An isoleucine in a strand near the N-terminus of this bacterial SDR family oxidoreductase offers a binder two things at once: a backbone to hydrogen-bond with and a greasy side chain to lean on. Our binder is a nanobody, and each chain is numbered sequentially, without an antibody scheme.

Target: MKKHGKGRIINITSIAAKNGGGVGSIAYAASKGGVSTLTKGLAKDLIEYNILVNAIAPGVISTPFHDKYSTLEQRAKMVEQIPMGREGTPEETVGSILFLASKHANYITGEIIEVNGGQLMS

Starting nanobody: QVQLQESGGGLVQAGGSLRLSCAASGRTFSILSMGWFRKAPGKEREFVAAIELILGTTYYADSVKGRFAFSRDNAKNTVYLQMNSLKPEDTAVYYCVASLYIIIGVGLEGLYHYWGQGTQVTVSS

Here is the predicted structure of the unmutated complex.
């Protein structure tokens, strides 16, 4: 009998998990640090079930919810820290998700892909 | 923090159709997958269908593929399950589920964080 189940989990963490977030964002950063740690723990625990567990860590992404909760001044300051000089778009996170969901990522588990325009390089 | 409200269950004759709805409310911005499981008397709970909400990829159990169709209303955090060509074997309580994970694949019951109360579907012969 062969086992061919190939589940995948893709978590969404944040650049804040590594850099601590902006001023006043400690709780958010801590929660995203938790997601990053969870990704690694699940990767170890679920490998016996042929489940791969990875994550993406977006930087500054322009979304309706992000626009709603950030001032233009706050976003301009964030962009100053981005080598590519702009926010990312939601569509620009899709490629990493597609890759992690594909068979081309079959030897990758416990990985967190940074998607941040160069804002943080790890 | 997320509530799931199922609707659309009921009694139908074999060969008939039903459309289940599931509306998510609360902190819905974090939901990344939604789906349906079912529990028939004397059987274990089984996967029916799911969608991961980023790419829109859908997954179906083999027993319902070609008969059931998943769709979503992007504006309302609502998913639908169109159930066609219903058989007595489809009789079960159908549970809407949601996850904070992007889940790729069928089954994977333990990865769904939120569960609705269920809606009864009964298919008479």
């Amino acid at each position: 009998m062969k086992k061919h189940g190939k589940g995948r989990i893709i978590n969404i963490t944040s650049i804040a998990a590594k850099n601590g977030g902006g001023v006043g964002s400690i709780a958010y950063a801590a929660s995203k640090g938790g997601v990053s740690t969870l990704t690694k723990g699940l990767a170890k625990d679920l490998i016996e079930y042929n489940i791969l567990v990875n994550a993406i860590a977006p930087g500054v992404i322009s979304t309706p919810f992000h626009d709603k909760y950030s001032t233009l001044e706050q976003r301009a300051k964030m962009v100053e820290q981005i080598p590519m000089g702009r926010e990312g778009t939601p569509e620009e996170t899709v490629g990493s998700i597609l890759f992690l969901a594909s068979k081309h990522a079959n030897y990758i588990t416990g990985e967190i892909i940074e998607v941040n325009g160069g804002q943080l390089m790890s | 923090q997320v509530q799931l409200q199922e609707s659309g269950g009921g009694l139908v004759q074999a060969g008939g159709s039903l459309r289940l709805s599931c509306a998510a409310s609360g902190r819905t911005f974090s939901i990344l997958s939604m789906g349906w499981f079912r529990k028939a008397p004397g059987k274990e709970r089984e996967f029916v269908a799911a969608i991961e909400l980023i790419l829109g990829t859908t997954y179906y159990a083999d027993s319902v593929k070609g008969r059931f169709a998943f769709s979503r209303d992007n504006a309302k955090n609502t998913v639908y399950l169109q159930m066609n060509s219903l058989k007595p074997e489809d009789t079960a309580v159908y549970y809407c589920v949601a996850s904070l994970y992007i889940i790729i694949g069928v089954g994977l019951e333990g990865l769904y964080h939120y569960w609705g109360q269920g809606t009864q579907v009964t298919v008479s012969s």

All structures and outcomes here are computed from models of the interface, not measured.

That isoleucine is target I10. The nanobody's CDR3 runs alongside its strand, with I102 and I104 forming backbone hydrogen bonds to target I10 and R8. Every replacement below is in the nanobody, and each variant is compared with the reference, the best design so far.

Problem: What does I104S do in CDR3?

Solution: It is predicted to be neutral, so the reference stays. Serine gives up isoleucine's packing against target R8 and A101 but keeps the backbone bond to R8, which may be what matters here.

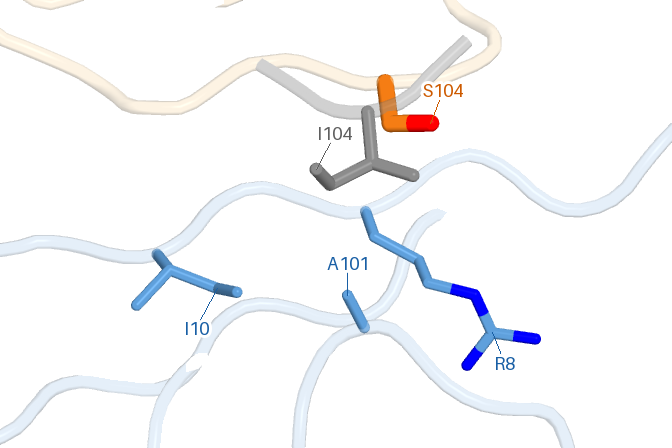
I104S beside target R8, I10 and A101, with the old side chain gray, the new one orange and target residues blue. These views use one predicted model apiece and draw its polar contacts as dashes; the text follows the consensus of the predictions, so the two can differ.

Problem: How does L55R fare in CDR2?

Solution: It scores about level with the reference and is set aside. Leucine covers target V94, I97 and L98, while arginine keeps only L98. Its long aliphatic stem may be an adequate substitute on this helix.

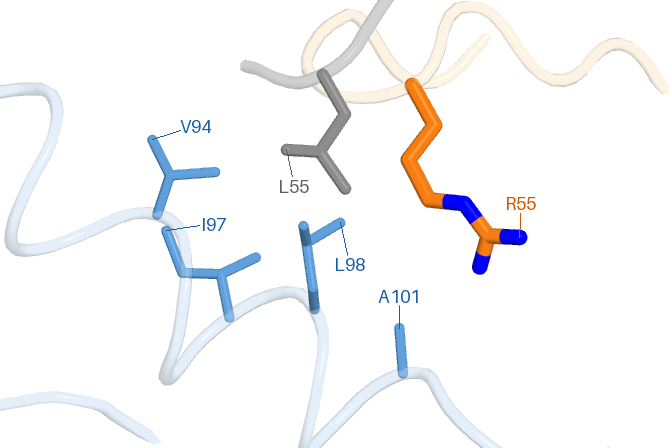
L55R with target V94, I97, L98 and A101.

Problem: What comes of I104W+L108W, two tryptophans in CDR3?

Solution: The pair is expected to hurt. W104 adds target I10 and I97 to its neighbours, and W108 reaches beyond target I51 to L46 and Y49. The wider contact does not explain the drop, though the rings may be awkward to accommodate.

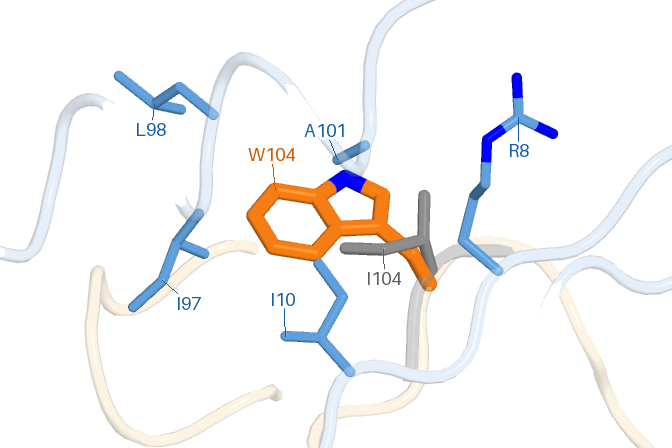
I104W with target R8, I10, I97 and A101.

Problem: What about I54L+I102V, in CDR2 and CDR3?

Solution: The prediction is neutral, and neither is kept. L54 settles against target V94 and I97, where isoleucine only grazes I97. The shorter V102 holds target I10 but loses I12 and I97, so gain and loss may cancel.

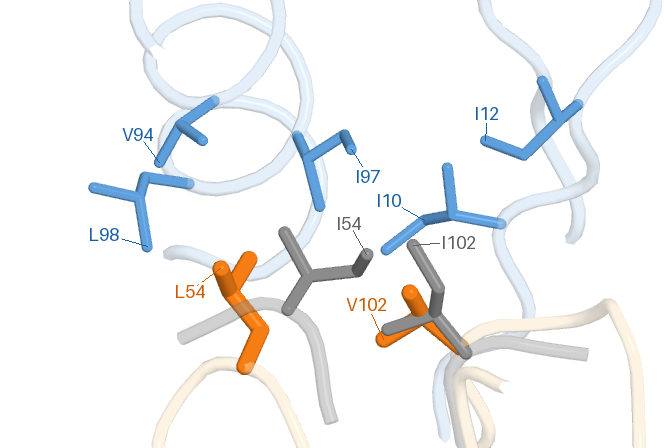
I54L+I102V with target I10, I12, V94 and I97.

Problem: What happens when Y101F removes a hydroxyl from CDR3?

Solution: The variant scores far above the reference and takes its place. Both rings sit against target I9, N11, L38 and L42, so a plausible reason is that this mostly nonpolar patch is a costly place to bury a hydroxyl. Elsewhere, nanobody V106 gains target G7 and I51 while I102 and I104 shed some packing, but similar shifts also appear in neutral variants.

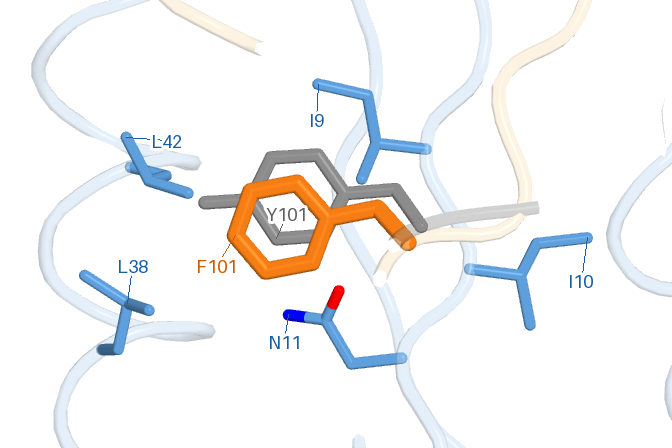
Y101F with target I9, N11, L38 and L42.

Problem: How does the same position respond to F101E?

Solution: This is predicted to be strongly deleterious. Glutamate still meets target I9 and N11 but loses the helix residues L38 and L42. A carboxylate probably gives up favourable contact with water here and gets little back.

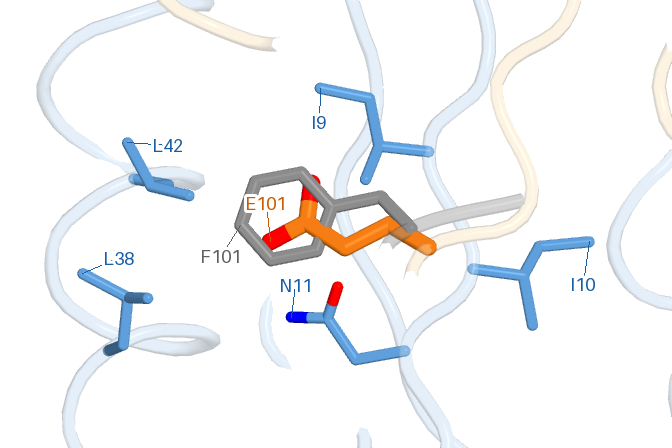
F101E with target I9, N11, L38 and L42.

Problem: What do two amides, F101N+L108Q, do in CDR3?

Solution: They score far below the reference. N101 hydrogen-bonds to target N11 but leaves I9, L38 and L42, while position 108 only skims the target before and after. The lost nonpolar packing is the likelier cause, although the replacements are not tested separately.

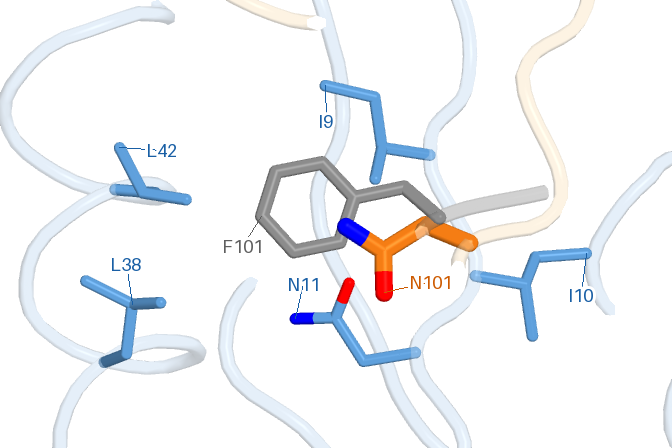
F101N with target I9, N11, L38 and L42.

Problem: Where does I102D+L111F, also in CDR3, land?

Solution: It is expected to hurt badly. In the reference, I102 lies against target I10 and I97, and L111 against target I9. The variant cannot be placed reliably, so its contacts are unknown. A charge among those isoleucines is a reasonable suspect, but the larger F111 could contribute.

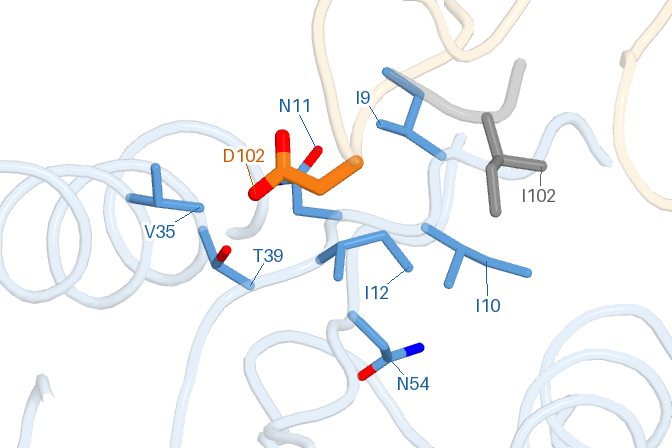
I102D, overlaid on the reference's pose, with target I9, I10, N11 and I12.

Problem: What is the effect of V106S, further along CDR3?

Solution: The variant scores far below the reference. Valine nestles against target G7 and I51, whereas serine just brushes I51. New packing by nanobody I104 and L108 does not compensate, which suggests that this spot needs a snug nonpolar side chain.

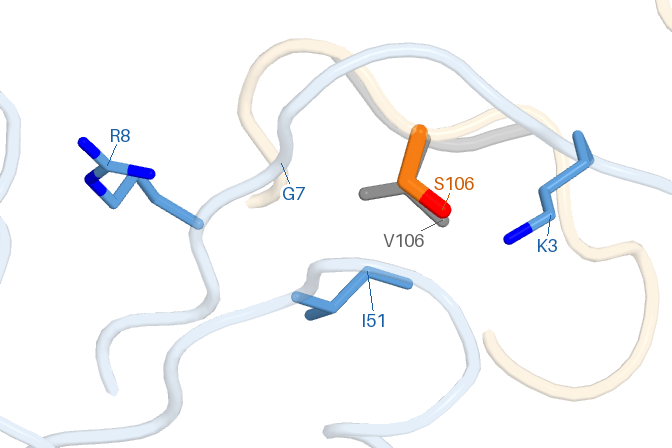
V106S with target K3, G7, R8 and I51.

Problem: How does I102V+V106F, one smaller side chain and one larger, compare?

Solution: It is predicted to be deleterious. V102 keeps its backbone bond to target I10 but loses I97. F106 retains target G7 and I51 and adds I9. Either the gap at 102 or the bulk at 106 could be responsible.

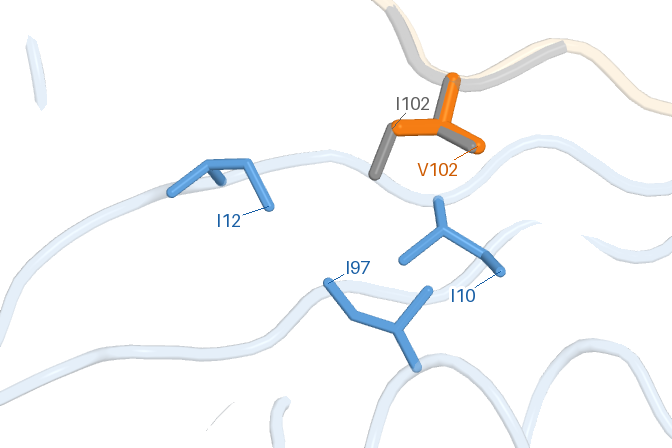
I102V with target I10, I12 and I97.

Problem: What follows from S33T+G105E, in CDR1 and CDR3?

Solution: The pair is predicted to be beneficial and becomes the reference. Position 33 has no consistent target contact either way. E105 lightly meets target K6 as well as the G7 that glycine grazes, and nanobody I104 regains target A101. Attraction between glutamate and lysine is possible, but such faint contacts cannot assign the credit.

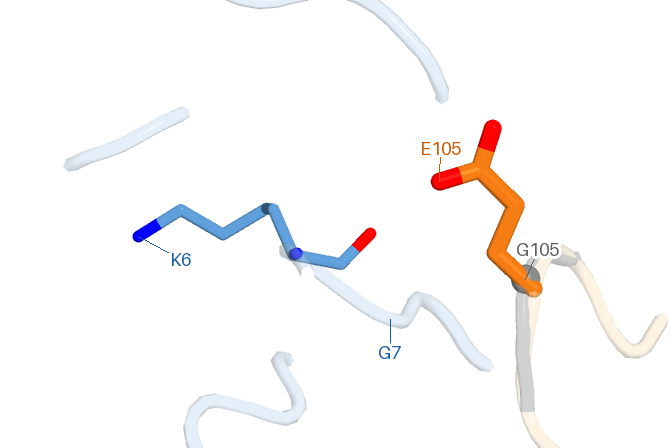
G105E with target K6 and G7.

Problem: How do the adjacent CDR3 replacements I102E+I103V perform?

Solution: They are expected to hurt severely. The model finds no dependable arrangement for the complex. In the reference, I103 hardly reaches target R8, while I102 bonds to target I10 and rests on I10 and I97. Suspicion again falls on an acid at 102, though again it does not come alone.

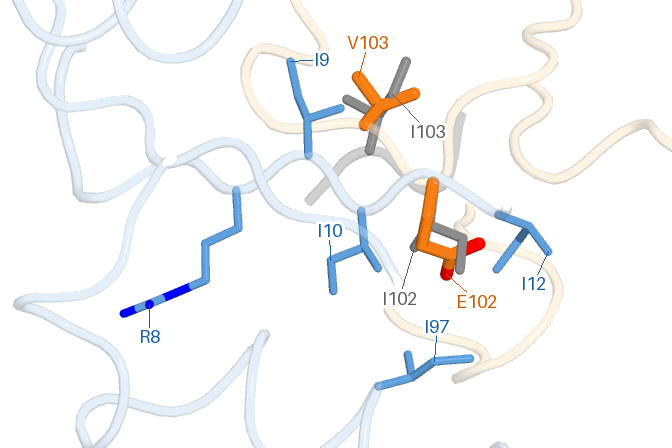
I102E+I103V, overlaid on the reference's pose, with target R8, I10, I12 and I97.

Problem: What does V106Y do on its own?

Solution: It scores far below the reference. Tyrosine meets the same target residues as valine, G7 and I51, so the contacts offer no explanation. Taken with the serine and phenylalanine variants, it suggests that 106 should be both compact and nonpolar.

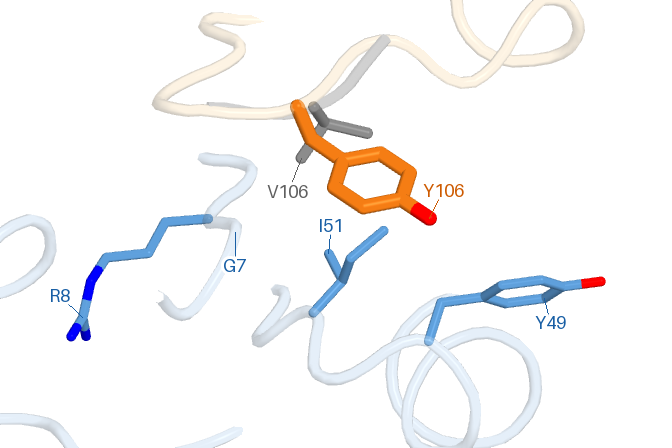
V106Y with target G7, R8, Y49 and I51.

Problem: What happens to CDR3 with I102V+G107P?

Solution: The prediction is deleterious. V102 again loses target I97, although nanobody I54 picks it up, and neither glycine nor proline at 107 engages the target steadily. Proline may restrict the loop unfavourably, but its effect cannot be separated from valine's.

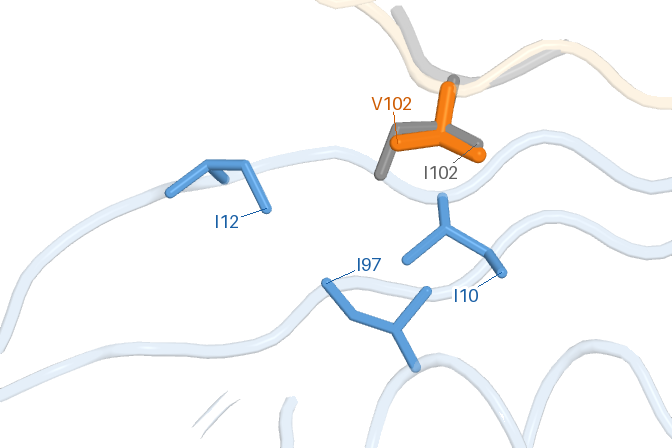
I102V with target I10, I12 and I97.

Problem: How does F101M+G110R fare in CDR3?

Solution: It scores above the reference and replaces it. M101 keeps target I9 and L42 while letting go of N11 and L38. R110 just reaches target D45 and L46, where glycine has no lasting contact. A flexible nonpolar methionine may fit well, or arginine may benefit from the nearby aspartate, and this variant cannot tell the two apart.

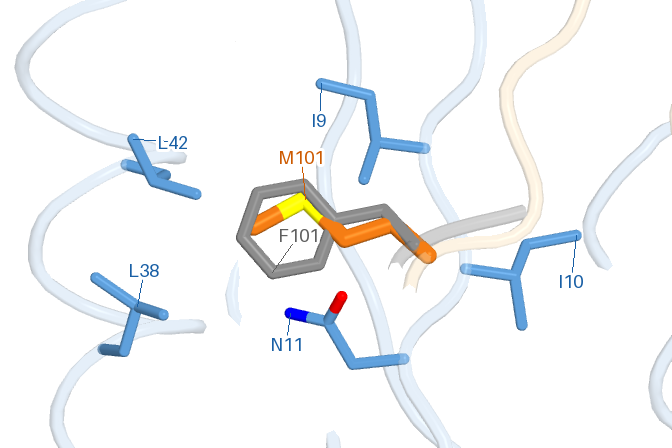
F101M with target I9, N11, L38 and L42.

Problem: What is the result of L32T+L55A, in CDR1 and CDR2?

Solution: These are expected to hurt. L32 rests on target I12, and L55 on target I97 and L98, while their smaller successors only graze I12 and L98. Nanobody I54, I102 and I104 gain packing, but apparently too little to make up for the leucines.

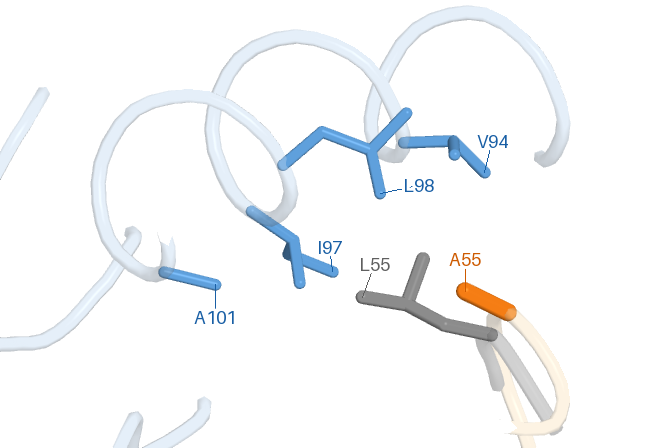
L55A with target V94, I97, L98 and A101.

Problem: What does Y59T+R110I do, in CDR2 and CDR3?

Solution: It is predicted to be neutral, and the reference stands. Y59's glancing contact with target H4 disappears, as do those of R110 with target D45 and L46. This hints that the arginine's charge is dispensable, without proving that methionine explains the earlier gain.

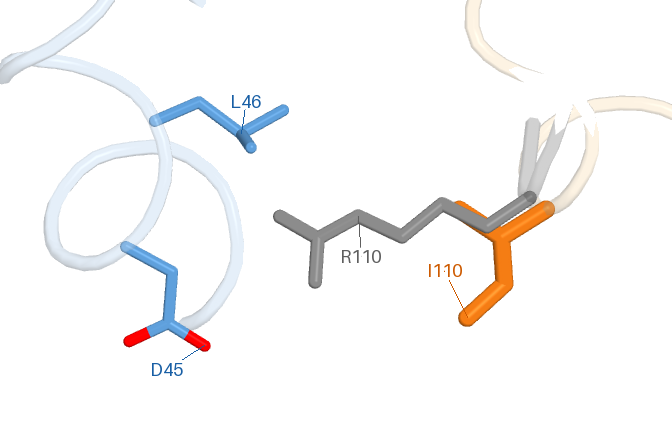
R110I with target D45 and L46.

The best design overall is the starting nanobody with S33T+Y101M+G105E+G110R. It scores far above the start, and its interface is predicted with confidence.

Final nanobody: QVQLQESGGGLVQAGGSLRLSCAASGRTFSILTMGWFRKAPGKEREFVAAIELILGTTYYADSVKGRFAFSRDNAKNTVYLQMNSLKPEDTAVYYCVASLMIIIEVGLERLYHYWGQGTQVTVSS

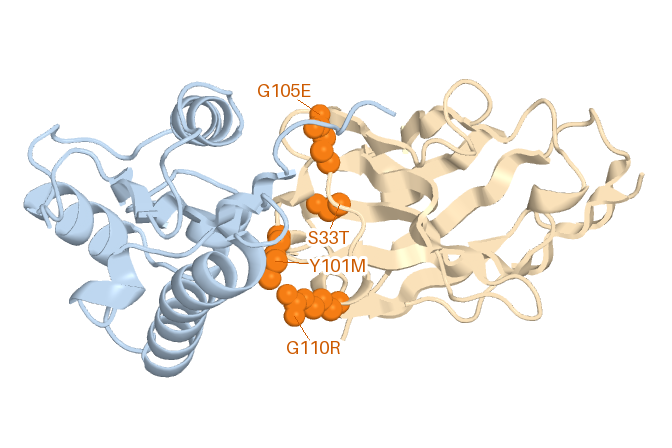
The final complex, with the target pale blue, the nanobody pale orange and the side chains changed from the start as orange spheres.

For this target, the predictions favour a CDR3 that pairs its backbone with target R8 and I10 and places fitted nonpolar side chains around that strand. Nanobody position 101 does best with phenylalanine or, alongside R110, methionine against target I9 and L42. Position 102 suits isoleucine, which spans target I10 and I97, and 106 suits a compact valine against target G7 and I51. Nanobody leucines 32, 55 and 111 complete the interface, on target I12, the I97 and L98 pair, and I9 respectively. Position 104 can make its backbone bond with either isoleucine or serine.

The predictions disfavour polar or charged groups at 101 and serine or tyrosine at 106. Paired replacements also argue against acids at 102, shrinking both 32 and 55, and tryptophans at both 104 and 108. On this modelled surface, the fit of a side chain appears to matter more than how much of the target it touches.